# Side-chain requirements for a minibinder against an Anaeromonas winged helix-turn-helix regulator

The site posed a problem of mixed chemistry: aromatic side chains lay among acidic, basic and amide groups, so a binder had to cover nonpolar surface without stranding the polar groups around it. The target was a winged helix-turn-helix transcriptional regulator from Anaeromonas, possibly a single domain of it, and the binder was a 78-residue miniprotein.

Target sequence: MNREHIGKYLGMIHRLHITLIDKRLEPYDISHGQLFLLLAIYNKEGITQNDLCEMYKIDKAAVSKSIKKLIDEDFLIRERDNKDKRKQLLYLTNKAKNFEGEFRSVLQAIEEDSTKGLSMDELNSFFNVSNKIIDNLSNKLSI

Starting binder sequence: SRERLREKVREGQEALRNPNLSRQDLTGHMFALHMQAEEHSPEALATYERFRAVKKTAPVAELRRLLEQVVEALARAA

Folding the sequences together gives this model.
């Protein structure tokens, strides 16, 4: 009897999900690499690039590249903290502020498309199992 | 829904009462209308795509006219 391996599903889910994200965000000149970074800044202006690295377990170079793209597209401004000049604080532009409702609606649509046909119990089980897998992997990698 | 469409039209109309919207203001307001354009108005969607193509190069007055066109087309669909 062949056993299923979680790596197959993790890979397929990831590739399909980022394809859907890129399709949905293309009209706004945003891609999957910027999605959750921009969301975090909508939720809390003044967050730092280092905070984003820790929050999403993403390396500094990747976060820096994605933030630069968001700045180049006029979604963000970056300001040095007056009290700690090593901190780079991230703030929304008027473009981003005017777009927030649409951005959140697009995120909701992606979630609805991804979870169509799942019950609340199935969703909760997915979150619980996923957190355990994340913990196992994080512990093994000492992160 | 038609209720969300009407709400978005009102928001666009209200934004356009300010004669001094910047390029960034106009772009954010246009982006806020994309889902309604896609769902309700092929004319609005075509104008949206024209806006995207010229948003960094066209005069602010032209970007404003394109936003006005999208809002008007959505108002007709409402």
């Amino acid at each position: 009897m062949n056993r299923e391996h979680i790596g197959k599903y993790l890979g397929m889910i990831h590739r399909l999900h980022i394809t859907l994200i890129d399709k949905r965000l293309e009209p706004y000149d945003i891609s999957h690499g910027q999605l959750f970074l921009l969301l975090a800044i909508y939720n809390k202006e003044g967050i730092t690039q280092n905070d984003l690295c820790e929050m999403y377990k993403i390396d500094k170079a990747a976060v820096s590249k994605s933030i630069k793209k968001l700045i180049d597209e006029d979604f963000l401004i970056r300001e040095r903290d007056n009290k700690d000049k090593r901190k780079q604080l991230l703030y929304l532009t008027n473009k981003a502020k005017n777009f927030e409702g649409e951005f959140r609606s697009v995120l909701q649509a992606i979630e609805e498309d991804s979870t169509k046909g799942l019950s609340m119990d199935e969703l909760n089980s997915f979150f619980n199992v996923s957190n355990k897998i994340i913990d196992n992997l994080s512990n093994k990698l000492s992160i | 829904s038609r209720e969300r469409l009407r709400e978005k039209v009102r928001e666009g109309q209200e934004a356009l009462r300010n004669p001094n919207l910047s390029r960034q203001d106009l772009t954010g307001h246009m982006f806020a209308l994309h889902m309604q354009a896609e769902e309700h108005s092929p004319e609005a969607l075509a104008t949206y795509e024209r806006f995207r193509a010229v948003k960094k190069t066209a005069p602010v007055a032209e970007l404003r006219r394109l936003l006005e066109q999208v809002v008007e087309a959505l108002a007709r669909a409402a």

The structures and effects on binding described here came from prediction, not measurement, and are best read as plausible estimates.

Initially, the binder's second helix lay against target Y28, F75 and the helix containing K95 and E102. Its third helix and the following loop reached target E26, P27, D29 and E73. Each step tested one mutation on the working design, the highest-ranked sequence up to that point.

## 1. S22T

S22T ranked higher than the starting sequence and became the working design. Neither serine nor threonine at this binder loop position touched the target consistently, so the contacts did not explain the gain.

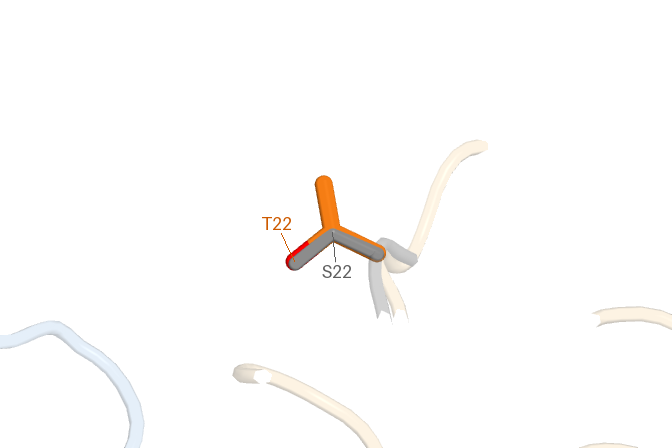
S22T, with the old side chain in gray and the new one in orange; target residues, blue in these close-ups, are too distant to appear. Dashes in these pictures mark polar contacts in a single prediction; some don't hold up in repeat predictions, and the text doesn't count them.

## 2. T27V

T27V ranked lower and was dropped. Both side chains, in the binder's second helix, rested against target K95. Valine has a methyl in place of threonine's hydroxyl, which may have suited the lysine's surroundings less well, although no change in contact showed this.

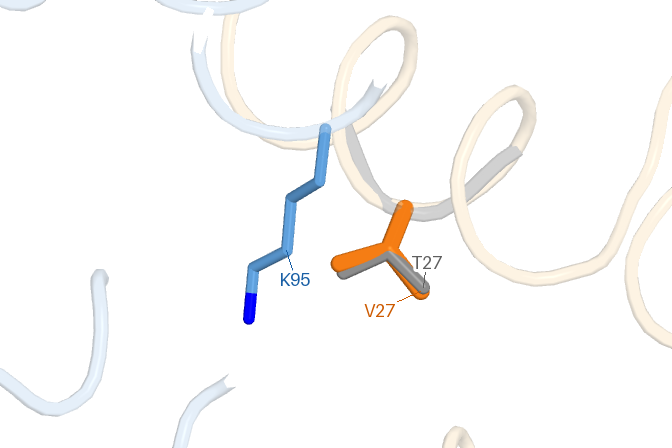
T27V beside target K95.

## 3. A32H

With A32H, the design ranked far lower. The second-helix alanine had only grazed target N98 and E102, and the variant could not be placed reliably on the target. There was probably too little room for an imidazole ring.

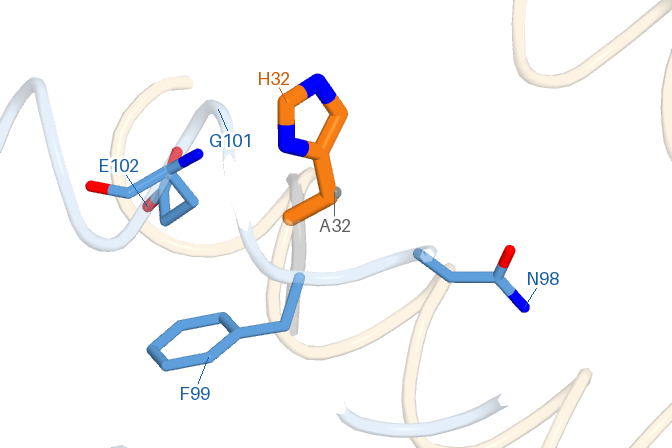
A32H overlaid on the earlier pose, with target N98, F99, G101 and E102.

## 4. M35Q

M35Q ranked higher and joined S22T in the working design. Methionine, in the second helix, had lain against target E102, S105 and V106, with a backbone hydrogen bond to E102. Glutamine kept that bond and the packing against E102 and V106, and added hydrogen bonds to E102 and S105. Binder H34 also gained a backbone hydrogen bond to target E102 that the preceding design lacked. The amide apparently satisfied polar groups that methionine had merely covered.

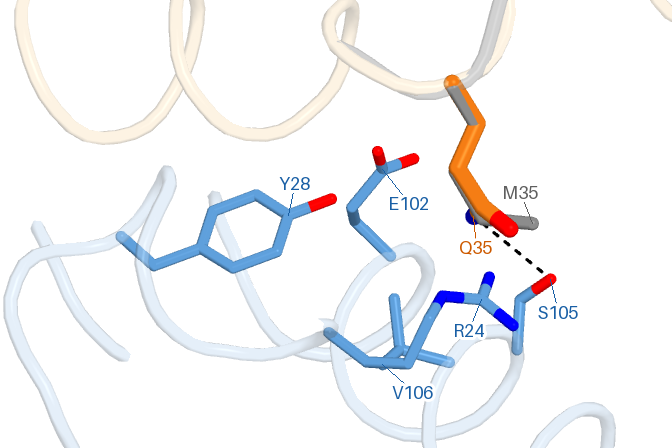
M35Q among target R24, Y28, E102, S105 and V106.

## 5. K55R

K55R ranked far lower, and lysine was retained. At this binder loop position, both residues formed salt bridges with target D29 and E73 and sat near the like-charged target K95, so local contacts did not account for the fall. Elsewhere, binder H34 lost its backbone hydrogen bond to target E102, and binder Q35 lost contact with target V106. The larger guanidinium group may have shifted the binder.

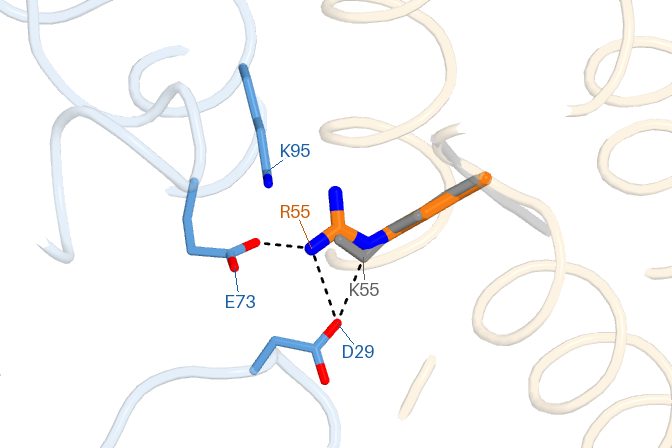
K55R with target D29, E73 and K95.

## 6. G28E

The G28E variant ranked far lower. Binder G28, in the second helix, had brushed target K95, N98 and F99; with glutamate, no dependable binding geometry emerged. Glycine likely allowed a close approach that a long, charged side chain obstructed.

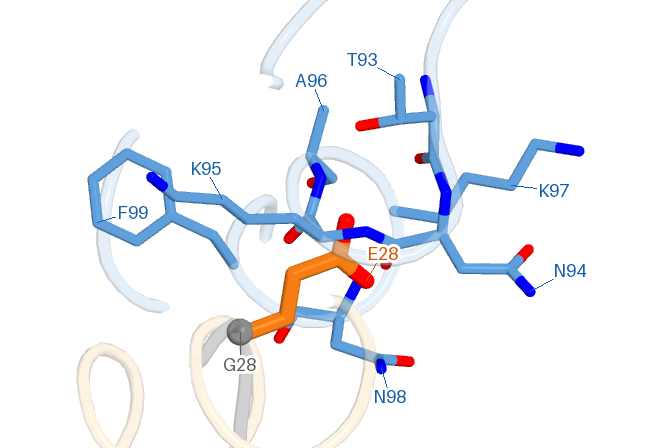
G28E superimposed on the earlier pose, beside target residues T93 through F99.

## 7. Q35P

Q35P also ranked far lower. The glutamine's hydrogen bonds to target E102 and S105 gave way to an uncertain complex. Proline lacks both a side-chain amide and a backbone NH, and it may also have distorted the second helix.

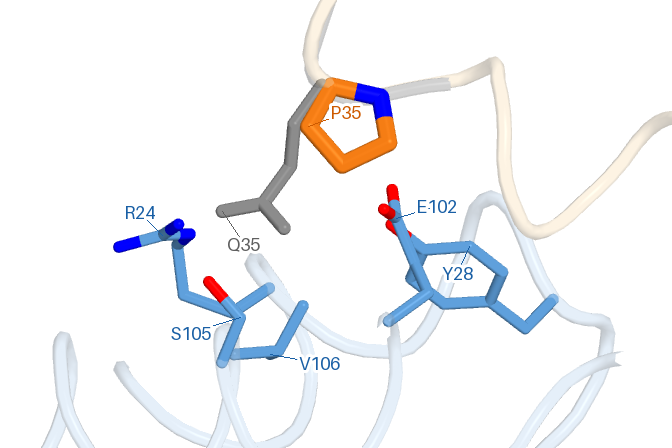
Q35P placed on the earlier pose, with target R24, Y28, E102, S105 and V106.

## 8. Q35F

Phenylalanine at the same position, Q35F, ranked far lower. Only the backbone hydrogen bond to target E102 survived there, with the side-chain bonds and the packing gone. Binder D25 and H34 also lost their backbone hydrogen bonds to target N98 and E102, respectively. A rigid ring seemed to fit poorly enough to disturb contacts along the helix.

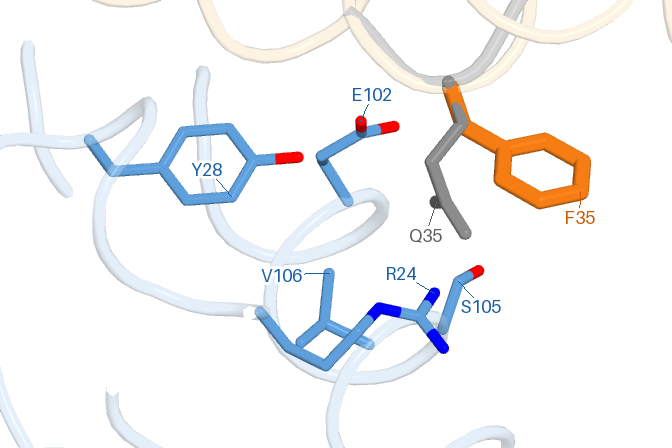
Q35F near target R24, Y28, E102, S105 and V106.

## 9. A32K

A32K ranked far lower. Although binder A32 lay just within reach of the acidic target E102, a lysine there left the binder's position unresolved. Together with the histidine result, this suggested that lack of space outweighed any charge pairing.

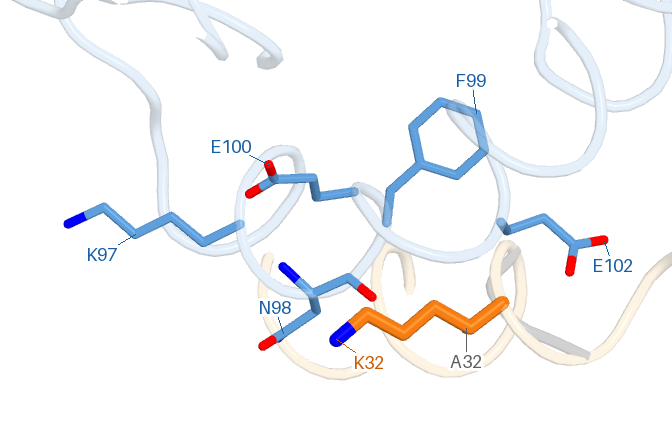
A32K overlaid on the earlier pose, with target K97, N98, F99, E100 and E102.

## 10. F31W

Introducing F31W left the design ranked far lower. Binder F31, in the second helix, had nestled among target Y28, F75, K95 and F99. Tryptophan yielded no trustworthy arrangement, probably because its indole was too large for this mostly aromatic pocket.

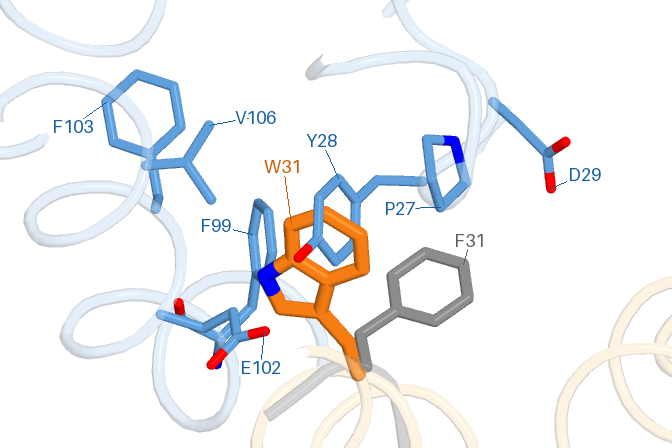
F31W on the earlier pose, amid target P27, Y28, D29, F99, E102, F103 and V106.

## 11. Q35L

Q35L ranked far lower, and its placement on the target was uncertain. Leucine could not reproduce glutamine's side-chain hydrogen bonds to target E102 and S105. Because the nonpolar methionine had been tolerated, leucine's shorter, branched shape was probably also a handicap.

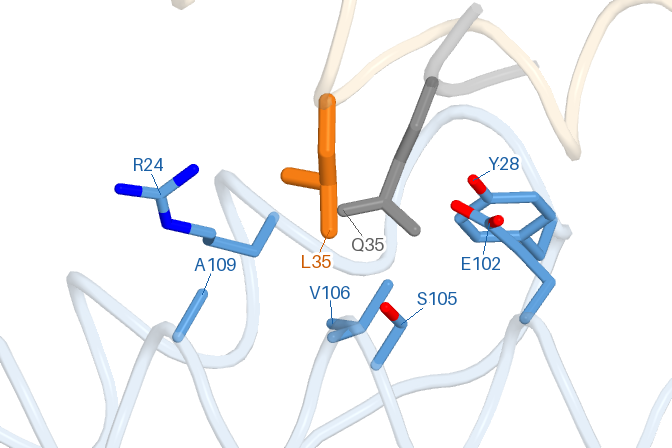
Q35L with target R24, Y28, E102, S105, V106 and A109.

## 12. Q35E

The Q35E design ranked lower and was set aside. Glutamate kept the backbone hydrogen bond to target E102, the hydrogen bond to S105 and the packing against E102 and V106. However, the side-chain bond to E102 was replaced by a close approach of like charges. Glutamine's shape thus appeared to preserve the fit, while the carboxylate likely added repulsion.

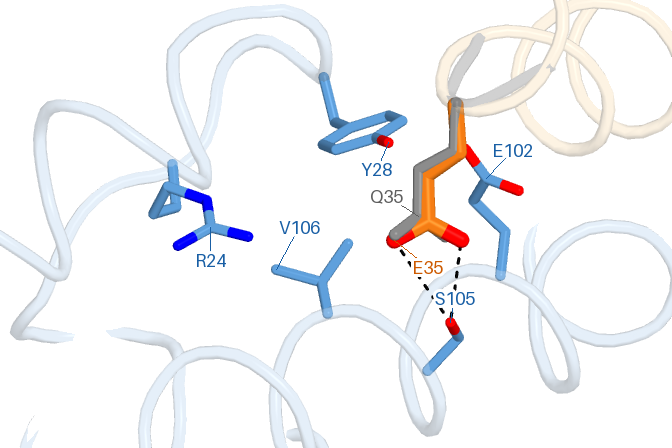
Q35E beside target R24, Y28, E102, S105 and V106.

## 13. F31E

F31E ranked far lower. No well-defined complex replaced the one in which phenylalanine met target Y28, F75, K95 and F99. Burying a carboxylate among aromatic rings would be costly, and the nearby lysine apparently did not compensate.

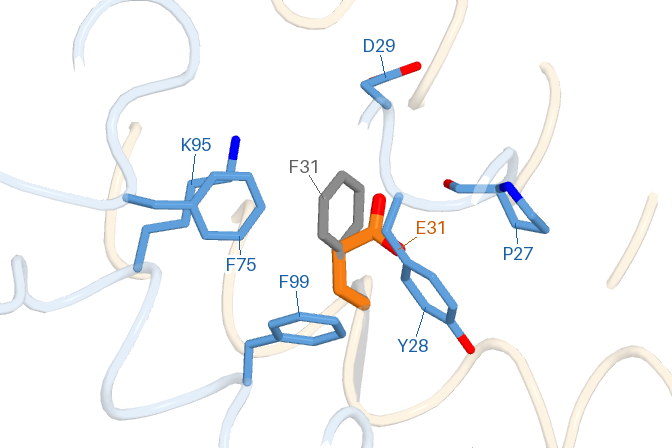
F31E superimposed on the earlier pose, with target P27, Y28, D29, F75, K95 and F99.

## 14. R52F

With R52F in the third helix, the design ranked far lower. Arginine had lain against target E26 and P27, hydrogen-bonded to their backbone, and formed salt bridges with target E26 and D29. Phenylalanine offered neither charge nor hydrogen-bond donors, which plausibly explained why the variant had no reliable placement.

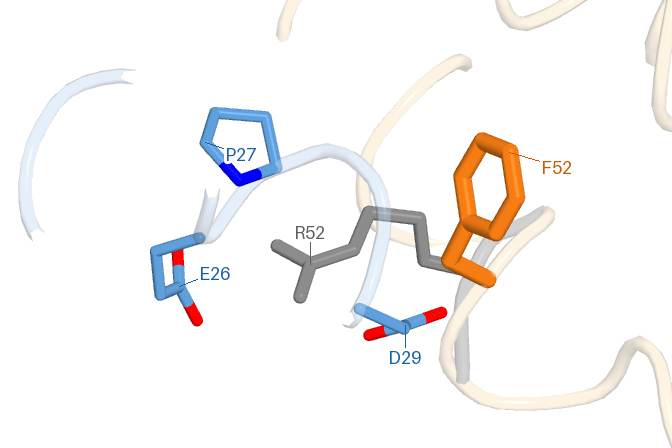
R52F placed on the earlier pose, beside target E26, P27 and D29.

## 15. K55E

The charge reversal K55E ranked far lower, with the binding geometry left in doubt. Lysine had bridged target D29 and E73. Glutamate would be expected to repel both, presumably outweighing any attraction to target K95.

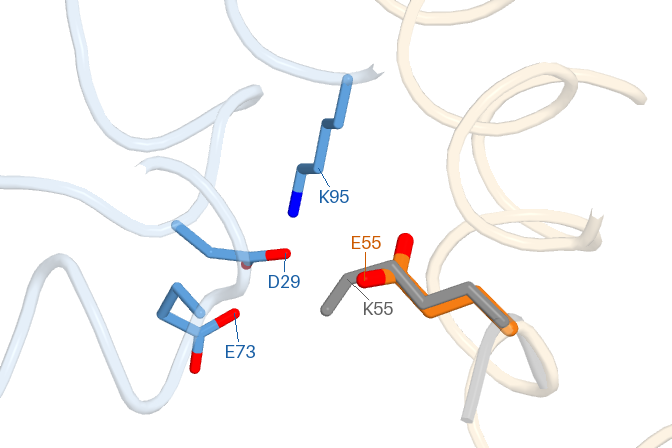
K55E overlaid on the earlier pose, with target D29, E73 and K95.

## 16. R52L

R52L ranked far lower and gave no convincing complex. Leucine generally suits a helix, but it could not replace arginine's polar bonds to target E26, P27 and D29. As with phenylalanine, nonpolar surface alone seemed insufficient at this acidic patch.

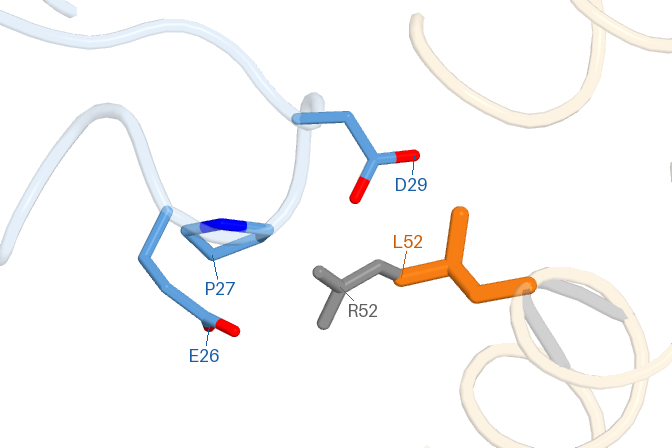
R52L on the earlier pose, next to target E26, P27 and D29.

## 17. K56I

The loop mutation K56I ranked far lower. Binder K56 had formed a salt bridge with target E73, and with isoleucine the binder could not be positioned with confidence. The lost charge was a likely cause, although an altered loop shape could not be excluded.

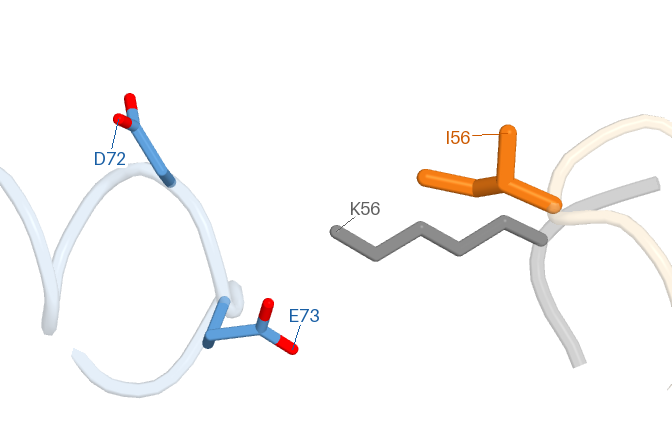
K56I superimposed on the earlier pose, with target D72 and E73.

## 18. F31H

F31H ranked far lower, with an unresolved binding mode. Histidine retained a flat ring, but a smaller and more polar one than phenylalanine's. It was probably a poor match for the nonpolar faces of target Y28, F75 and F99.

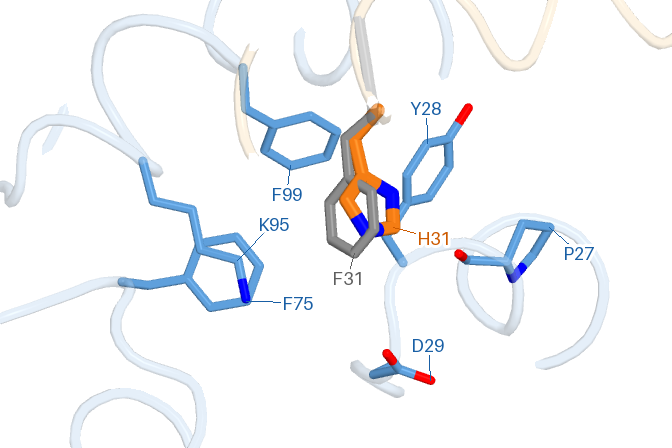
F31H placed on the earlier pose, among target P27, Y28, D29, F75, K95 and F99.

## 19. F31M

F31M ranked lower, so phenylalanine stayed. Methionine still touched target Y28, F75, K95 and F99, although binder Q24 lost contact with target D74. This milder decline, compared with tryptophan, glutamate and histidine, suggested that a flexible nonpolar chain could occupy the pocket, though less well than a phenyl ring.

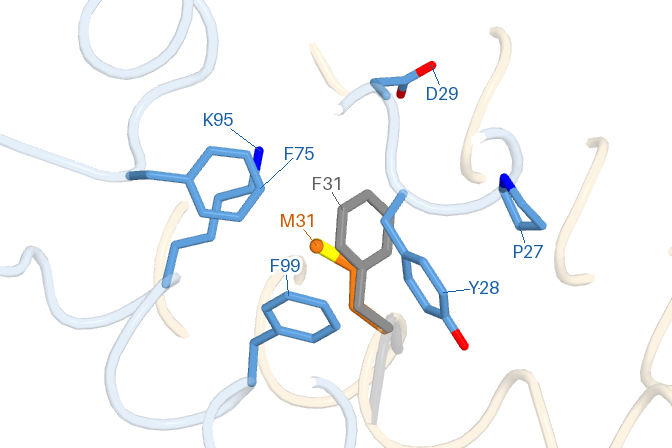
F31M with target P27, Y28, D29, F75, K95 and F99.

## What the predictions favored

The best design carried S22T and M35Q. It ranked far higher than the starting sequence, and its interface was predicted with confidence.

Final binder sequence: SRERLREKVREGQEALRNPNLTRQDLTGHMFALHQQAEEHSPEALATYERFRAVKKTAPVAELRRLLEQVVEALARAA

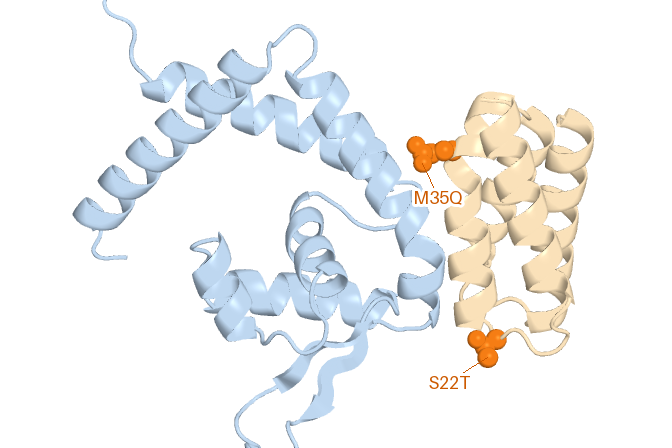
The final complex, with the target in pale blue, the binder in pale orange and the side chains that differ from the start as orange spheres.

On the binder's second helix, the predictions favored phenylalanine at position 31 for the pocket formed by target Y28, F75, K95 and F99, over larger, polar or more flexible replacements. Nearby, they favored the small G28 and A32, and threonine over valine at position 27. Binder position 35 did best with glutamine, whose neutral amide bonded to target E102 and S105 while its chain lay against V106.

The acidic patch of target E26, D29 and E73 was best matched by binder R52, K55 and K56, and at position 55 even arginine was a poor substitute. Binder Q24, D25, H29, H34 and Y48 also contacted the target but were never varied, and the preference for T22 remained unexplained.

The predictions argued against bulk at binder positions 28 and 32, against rings, leucine or negative charge at 35, and against removing or reversing the positive charges at 52, 55 and 56.